The target is a DUF3224 domain-containing protein from Streptomycetaceae.

Target sequence: MTQMRIQATFVVDVWDGTDDDQVDGGPVTGRVELTKTYTEGDVKGSATGHMVTTQGPGGAAYVAQERVTGIMGGRTGTFVLEHRATQVPGTDPVTWAGIVPGSGTGELAGVSGEGSLGHGTLDLQVEFATDGAA

Starting nanobody (VHH) sequence: QLQLQESGPGLVKPSETLSLTCTVSGGSVISLFYGYGWIRQPPGKGLEWIGHIDYMKSTKYNPSLENRVTISVDTSKNQFSLKLSSVTAADTAVYYCARDRYGRRDFDHRGQGTLVTVSS

Computed backbone of the complex, before any changes:
């Protein structure tokens, strides 16, 4: 088991959002299909993801999952990243990201980790099942 | 309706720090779906991206400016700011604050702009 702090940046290449029908006086809910490119740092590759959103005057939230394909911490494969945030107006958001257990493939088989995902940034504490022994 | 308004001194002396504030109304400076940032347009030139800040208070800056730039947010005033140190005449420009989407640098909403002149 090898532990590593993973820090990376990304851009969103495609954002395809659709609002749901809404109830008068309630928040807007919606769905987003998105793709990303991880550009700098400890992750290089691409992702395809799905997000569900709620946004209104009393607060906002999202939950998302994305499959990342590429290289993380020098290891080639894929993994699924789950992430979410909730914001009450006037406060900093509560955020979380985690690698879905069992989702790693290739050299990422058995990977686990958690942390946060910002606007164009990823910050995870990751544990690799292989120690990367050279 | 989202509105962004720049404020700050229009004249800055060489070697000093340019300091601007953007007041956000009709929306929150902390947003799960957008970041906020600064762009500028020097006289007779195109728009130049300066940098942005997101809801995690993570920043990204234009590499050509990054050692002189600080962007910060004040959630209690619903504002974000730009500081650009050690200015020269080359920093004379119209400065805009803007909302961006996920680091794309195509800022979909921006303020009216404020001219900052660097001059003795």
């Amino acid at each position: 088991m090898t532990q590593m702090r993973i820090q990376a940046t990304f851009v969103v290449d495609v954002w395809d959002g659709t609002d749901d029908d809404q109830v008068d006086g309630g928040p807007v809910t919606g769905r987003v299909e998105l793709t990303k490119t991880y550009t700098e740092g400890d992750v290089k590759g691409s992702a395809t993801g799905h997000m569900v959103t709620t946004q209104g005057p009393g607060g906002a939230a999202y939950v998302a999952q994305e499959r990342v394909t590429g290289i993380m911490g020098g290891r080639t494969g894929t993994f699924v990243l789950e992430h979410r945030a909730t914001q009450v107006p006037g406060t900093d958001p509560v955020t979380w990201a985690g690698i879905v257990p069992g989702s790693g493939t290739g050299e990422l088989a058995g990977v686990s980790g958690e942390g946060s995902l910002g606007h164009g940034t990823l910050d995870l504490q990751v544990e690799f099942a292989t120690d990367g022994a050279a | 309706q989202l509105q962004l308004q720049e404020s700050g001194p229009g004249l800055v002396k060489p070697s000093e720090t340019l300091s601007l504030t953007c007041t956000v109304s009709g929306g929150s400076v902390i947003s799960l779906f957008y970041g906020y940032g600064w762009i500028r347009q020097p006289p007779g030139k195109g728009l130049e991206w300066i940098g942005h800040i997101d809801y995690m208070k993570s920043t990204k800056y234009n590499p050509s400016l990054e050692n002189r730039v600080t962007i910060s947010v004040d959630t209690s005033k619903n504002q974000f700011s730009l500081k650009l140190s050690s200015v020269t005449a080359a920093d004379t420009a119209v400065y805009y604050c803007a909302r961006d989407r996920y680091g794309r640098r195509d800022f979909d909403h921006r303020g009216q702009g404020t001219l900052v002149t660097v001059s003795s």

All structures and binding outcomes here are predicted by computation, not measured.

## Design 1: G103Y

G103Y adds an aromatic ring to the binder's CDR3 (numbering is sequential along each chain). The reference, meaning the best design so far, is the starting nanobody, which has no reliable placement on the target. Per the model, G103Y probably leaves recognition of the target about the same. Placement remains uncertain, and the substitution is dropped.

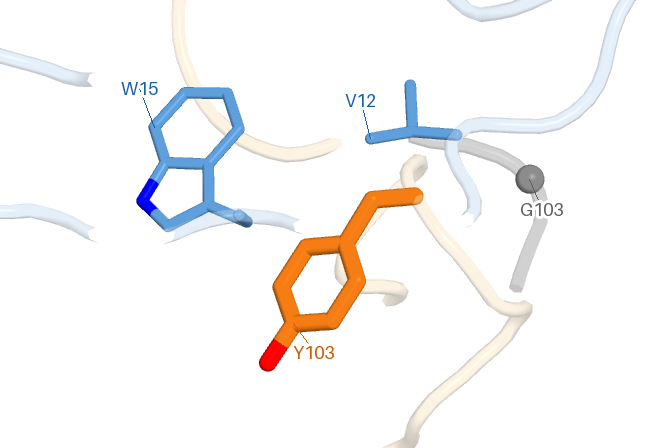
G103Y near target V12 and W15, with the old binder laid onto the new pose (old residue gray, new orange, target residues blue). The close-ups each come from a single predicted structure, whose polar contacts are dashed; a bond that most other predictions lack is treated as absent in the text.

## Design 2: R101I/Y102Q

R101I/Y102Q removes a charge and a ring from CDR3, where the original contacts are unknown. In terms of predicted binding, the pair puts the binder on par with the reference. No dependable pose emerges, and neither substitution is kept.

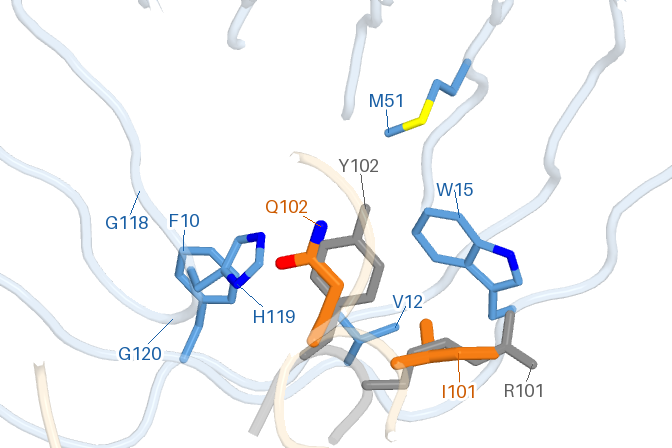
R101I/Y102Q with target residues including V12, W15 and H119.

## Design 3: Y55F/Y102I

Y55F/Y102I removes a hydroxyl in CDR2 and makes binder position 102 aliphatic. Neither tyrosine has established partners. Compared with the reference, this binder shows essentially no change in computed affinity. Its position on the target is still unresolved, and the reference stays.

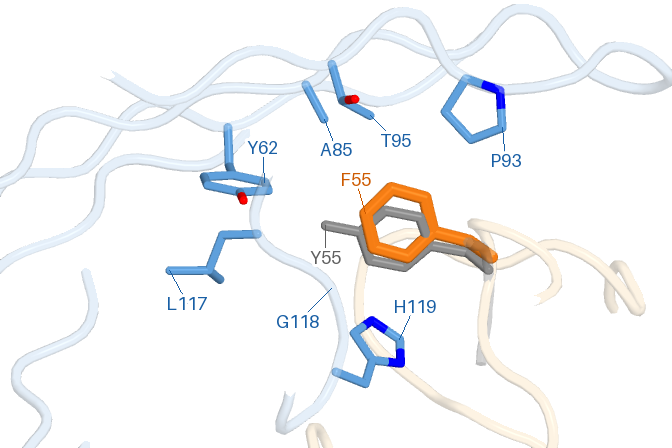
Y55F with target residues including Y62, P93 and H119.

## Design 4: L32K/Y102D

L32K/Y102D puts charges in CDR1 and CDR3, replacing residues whose contacts are unknown. Against the reference, the variant loses on predicted affinity. Giving up hydrophobic surface may be the cost, but without a trustworthy pose, contacts cannot explain it.

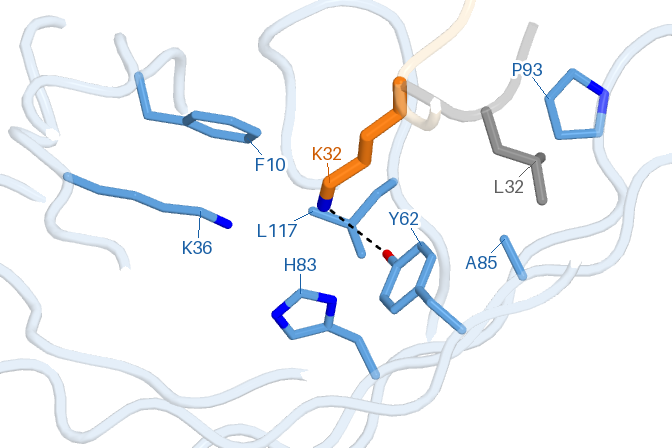
L32K with target residues including Y62, A85 and P93.

## Design 5: K57A

K57A trims a long, positive CDR2 side chain with no assignable contacts. The variant's modelled affinity is higher than that of the reference. The binder now adopts a well-defined pose, with A57 against target strand residues F10, V11 and V12. A methyl group likely suits this hydrophobic patch better than a charged lysine does. This design becomes the reference.

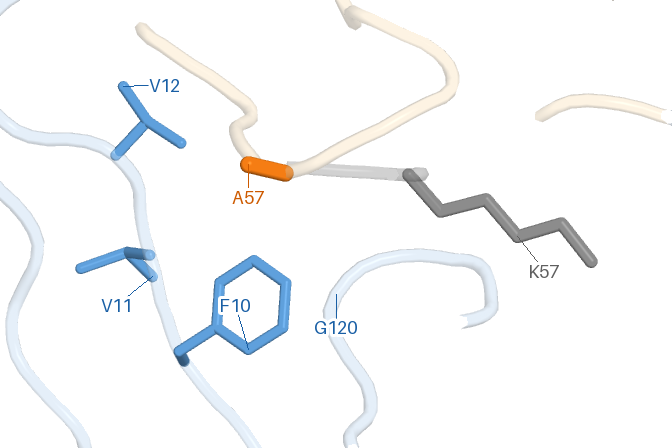
K57A near target F10, V11, V12 and G120, with the old binder laid onto the new pose.

## Design 6: S31E

S31E replaces a CDR1 serine that only grazes target Q87. After the substitution, the binder is predicted to hold the target more tightly than the reference does.

E31 also just grazes Q87, so the benefit may be indirect. Binder S28 gains a hydrogen bond to target D92, I30 meets target H119, and M56 shifts from target Y62 to V12, while Y55 stops resting on target P93 and H119. S31E is carried forward.

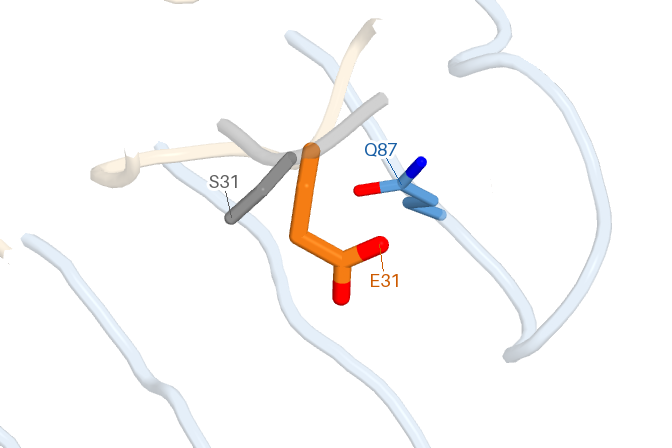
S31E beside target Q87.

## Design 7: S58Q/Y102V

S58Q/Y102V changes a CDR2 serine that hydrogen-bonds to the backbone of target V12 and a CDR3 tyrosine lying against target W15. Per the model, the pair probably enhances recognition of the target.

Q58 bonds to the backbone of both target F10 and V12 and lies along V11 and V12, while V102 keeps the W15 contact. Binder F33 trades target W15 for M51, and D54 and A57 lose backbone bonds to target H119. Glutamine's longer reach is a plausible cause, though its effect is not isolated. Both substitutions join the reference.

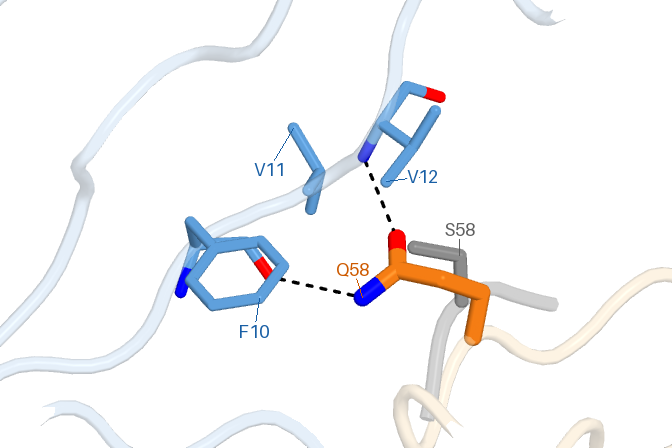
S58Q with target F10, V11 and V12.

## Design 8: Q58K

Q58K replaces the glutamine bonded to the backbone of target F10 and V12. In predicted binding, it makes the binder far inferior to the reference.

K58 still touches target V12 but bonds to the D13 backbone instead. Binder I53 and D54 pick up target H119, and F33 leaves target M51. An amide can both donate and accept hydrogen bonds, which probably fits this strand better than a charged group that only donates. Q58 stays.

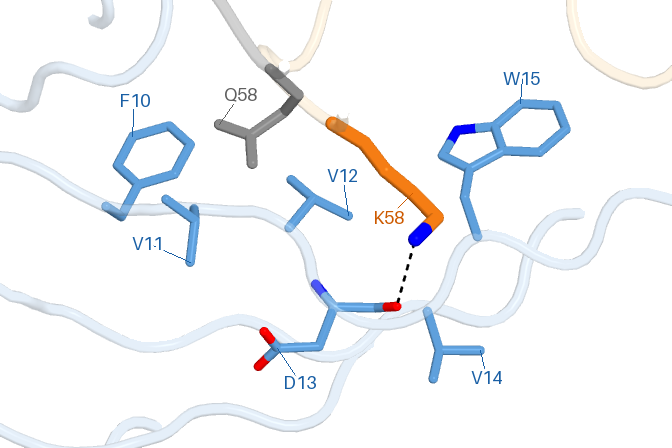
Q58K along target residues F10 to W15.

## Design 9: S28F/E31N

S28F/E31N alters the CDR1 residues that hydrogen-bond to target D92 and brush target Q87. Compared with the reference, this binder shows a large loss of predicted affinity. It can no longer be placed reliably. The rigid ring at 28 or the lost charge at 31 could be responsible, and both substitutions are dropped.

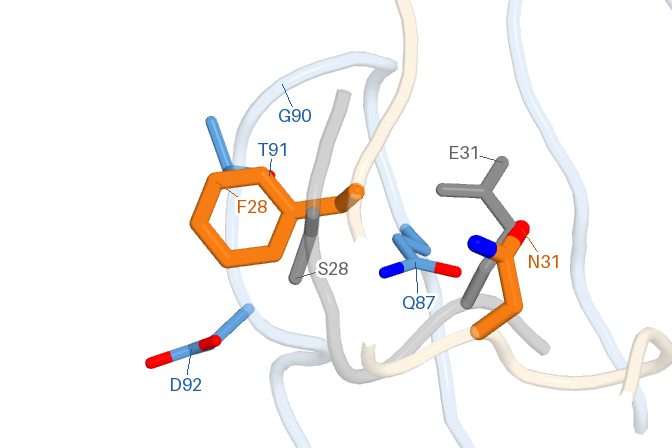
S28F/E31N with target Q87, G90, T91 and D92.

## Design 10: R101K

R101K exchanges a CDR3 arginine in marginal contact with target D19 for another positive residue. Against the reference, the variant roughly ties on computed affinity. K101 hydrogen-bonds to target Q55, while binder F33 loses target M51. Position 101 seems peripheral enough to accept either side chain, and R101 stays.

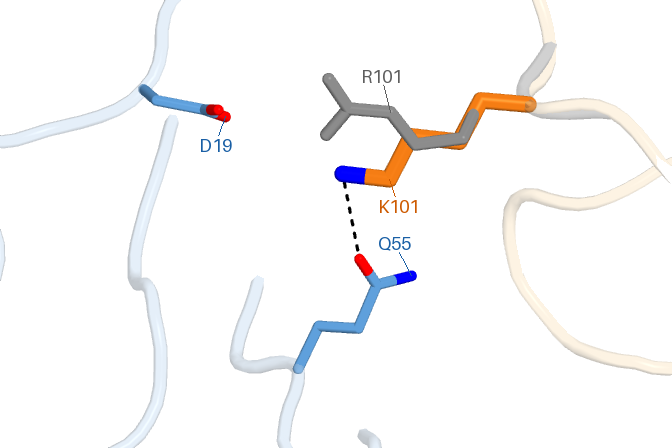
R101K with target D19 and Q55.

## Design 11: F33L

F33L shrinks a CDR1 side chain seated against target M51, T53, Q55, A60, A61 and Y62. The variant's modelled affinity is about the same as that of the reference.

L33 retains target T53, Q55 and Y62 and adds a backbone hydrogen bond to Q55. Binder L32 spreads onto target A61 and T86, and M56 reaches target F10. These gains may offset the smaller side chain and contacts lost by binder S28 and I30. The reference keeps F33.

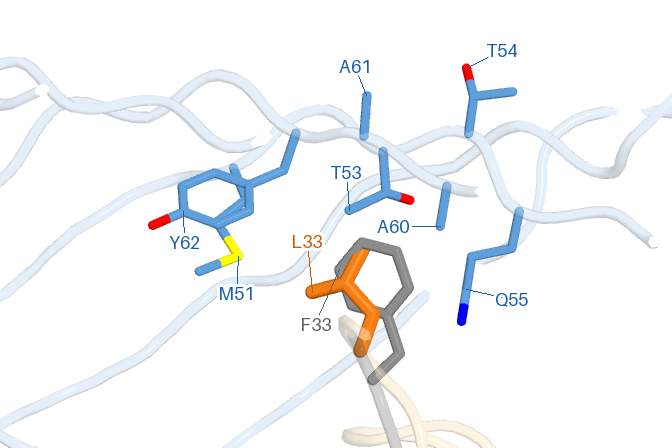
F33L with target residues including T53, Q55 and Y62.

## Design 12: M56Y

M56Y replaces a CDR2 methionine that rests on target V12 and W15 and shares a backbone-to-backbone hydrogen bond with target G120. Afterwards, the binder is expected to hold the target much more loosely than the reference does.

Y56 keeps those contacts, adds target F10 and L117, and hydrogen-bonds to target Y62. However, binder Q58 loses its bond to target F10, and F33 leaves target M51. The rigid ring may crowd the site despite its extra contacts. M56 stays.

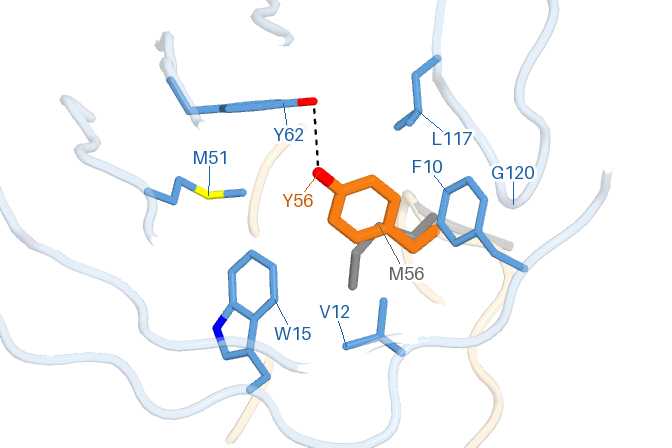
M56Y with target residues including F10, W15, Y62 and L117.

## Design 13: M56L

M56L puts a branched side chain where methionine meets target V12 and W15. Per the model, it probably impairs recognition relative to the reference. L56 keeps the bond to target G120 but exchanges V12 and W15 for F10, while binder F33 gains target W15. Methionine's slender, flexible chain seems to fit here better than either a branch or a ring, and it is retained.

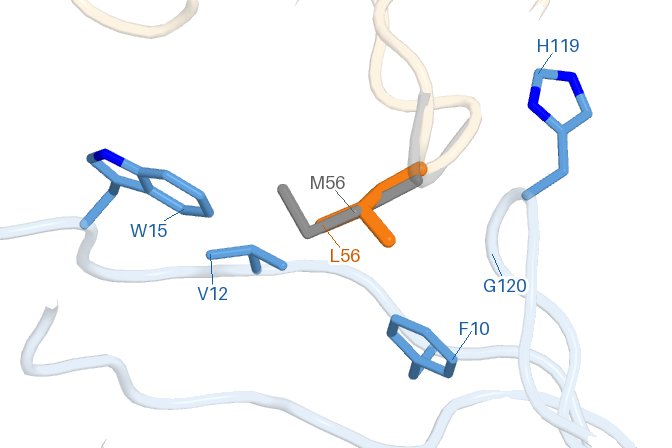
M56L with target F10, V12, W15, H119 and G120.

## Design 14: L32I/F33Q

L32I/F33Q changes adjacent CDR1 residues. L32 nestles among target A60, Y62, A85, Q87 and P93, with a backbone bond to Q87, and F33 covers the patch around target T53 and Y62. In predicted binding, the pair leaves the binder far inferior to the reference.

I32 remains well engaged, but Q33 touches only target T53. Losing hydrophobic cover at 33 is the likelier cause, although isoleucine may contribute. Neither is kept.

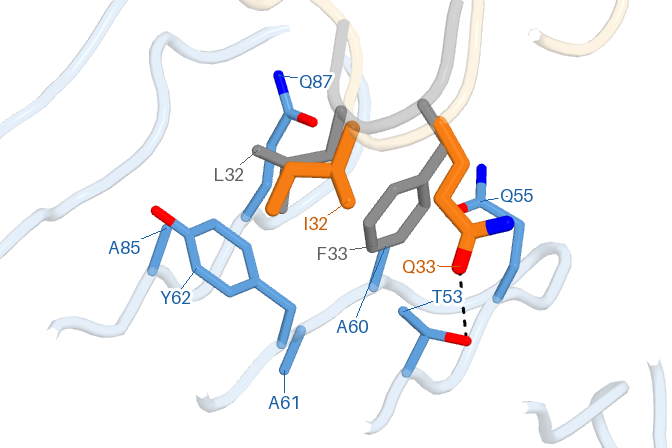
L32I/F33Q with target residues including T53, Q55, Y62 and Q87.

## Design 15: L32H

L32H changes only the leucine lodged among target A60, Y62, A85, Q87 and P93. Compared with the reference, this binder shows a large loss of computed affinity. Its pose becomes uncertain, plausibly because a polar imidazole is a poor match for this largely nonpolar pocket. L32 stays.

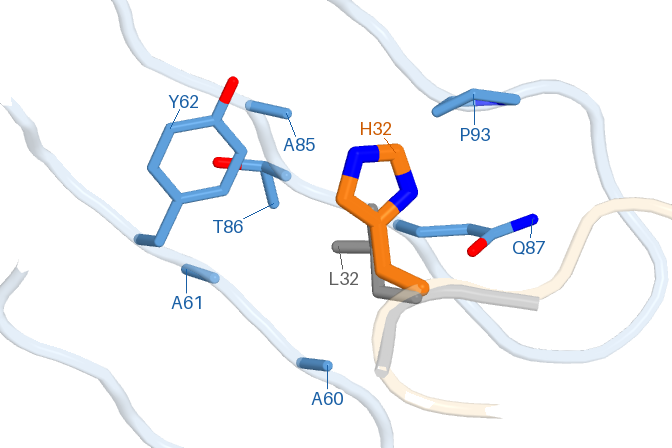
L32H with target residues including A60, Y62, A85 and P93.

## Design 16: Y34T/R101N

Y34T/R101N replaces a CDR1 tyrosine leaning on target Q55 and the arginine that skims target D19. Against the reference, the variant loses on predicted affinity.

T34 makes no lasting contact, while N101 hydrogen-bonds to target Q55. Binder I30 and Y55 lose backbone bonds to target Q87 and H119, respectively, though CDR1 gains some packing elsewhere. The tyrosine may help brace the loop, but the two effects cannot be separated. Both substitutions are dropped.

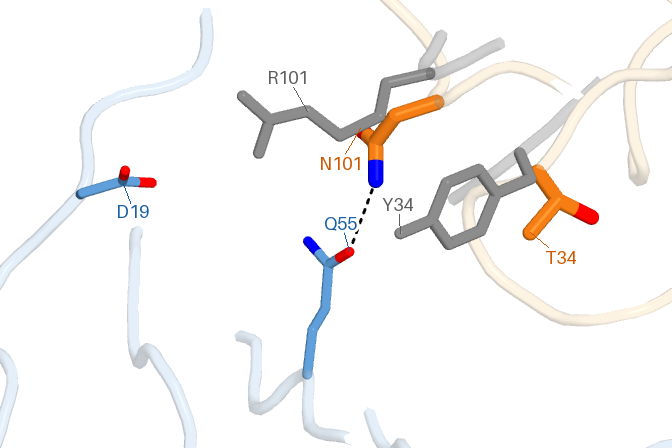
Y34T/R101N with target D19 and Q55.

## Design 17: E31D/F33Y

E31D/F33Y shortens the glutamate at the edge of target Q87 and adds a hydroxyl to the ring covering target T53, A60, Y62 and their neighbours. The variant's modelled affinity is far lower than that of the reference. No reliable pose remains. Burying the hydroxyl may be costly, or aspartate may reshape CDR1. The reference stands.

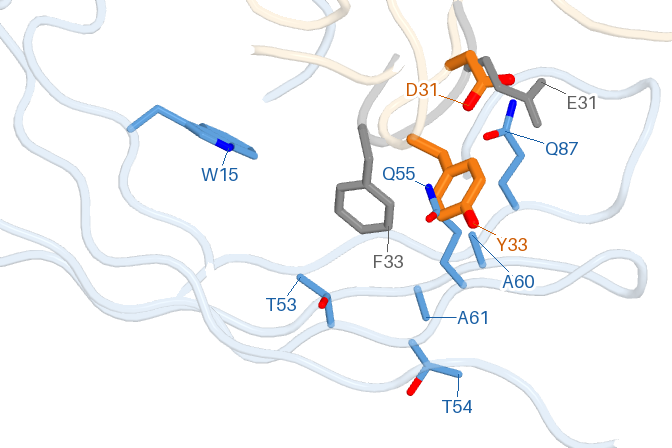
E31D/F33Y laid onto the earlier design's pose, near target residues including T53, Q55 and Q87.

## Design 18: S28M/Y55F

S28M/Y55F replaces the serine hydrogen-bonded to target D92 and a tyrosine that sits against target W15 and makes a backbone bond to target H119. After these substitutions, the binder is predicted to hold the target more tightly than the reference does.

M28 lies along target loop residues G90, T91 and D92. F55 keeps W15 but loses the H119 bond. Binder I53 and D54 engage target H119, and F33 moves from target M51 to W15. Broader loop contact may outweigh the lost serine bond. Y55F appears earlier only in another pair and background, so neither substitution can take sole credit. Both are kept.

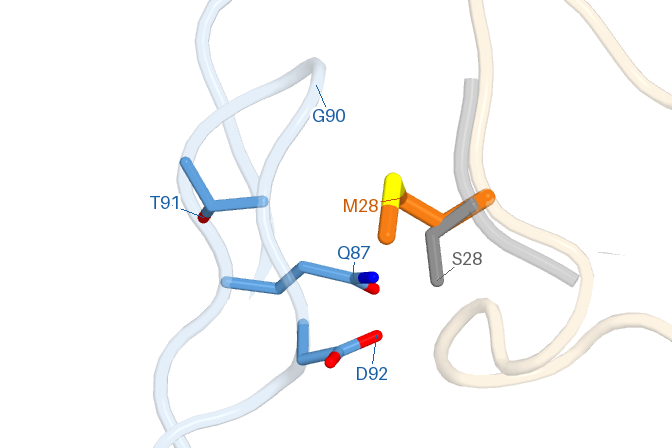
S28M with target Q87, G90, T91 and D92.

## The best design

Design 18 is the best overall. It carries S28M/S31E/Y55F/K57A/S58Q/Y102V and is predicted to bind far better than the starting nanobody.

Final sequence: QLQLQESGPGLVKPSETLSLTCTVSGGMVIELFYGYGWIRQPPGKGLEWIGHIDFMAQTKYNPSLENRVTISVDTSKNQFSLKLSSVTAADTAVYYCARDRVGRRDFDHRGQGTLVTVSS

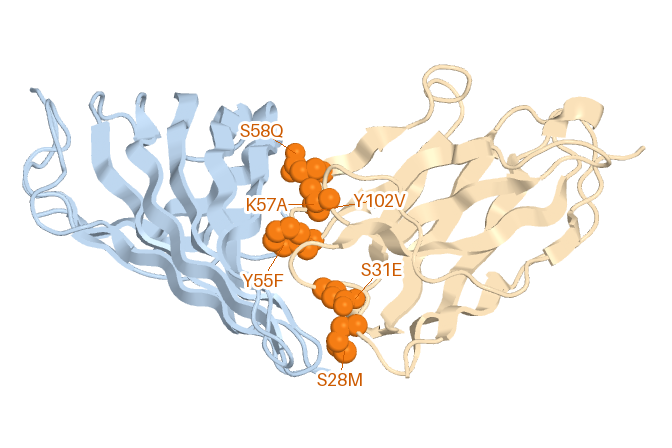
The final complex, with the target pale blue, the binder pale orange and side chains that differ from the start as orange spheres.

## What the target wants

The predictions favor an interface carried by CDR1 and CDR2. In CDR1, binder L32 fills the pocket around target A60, A85 and P93, and position 33 suits a hydrophobic phenylalanine or leucine over target T53, Q55 and Y62. Binder I30 and L32 make backbone bonds to target Q87. Glutamate is preferred to serine at 31, and methionine at 28 fits along the target's G90 to D92 loop.

In CDR2, they favor flexible methionine at 56 against target V12 and W15, small alanine at 57, and glutamine at 58 for the backbone of target F10 and V12. Backbone bonds tie this loop to target H119 and G120, while binder F55 and CDR3 residue V102 give target W15 further hydrophobic cover.

The predictions argue against histidine at binder position 32, tyrosine or leucine at 56, and lysine at 57 or 58. Paired substitutions also cast doubt on phenylalanine at 28, asparagine or aspartate at 31, polar groups at 33 and the removal of Y34. Additional contacts alone do not guarantee better predicted binding.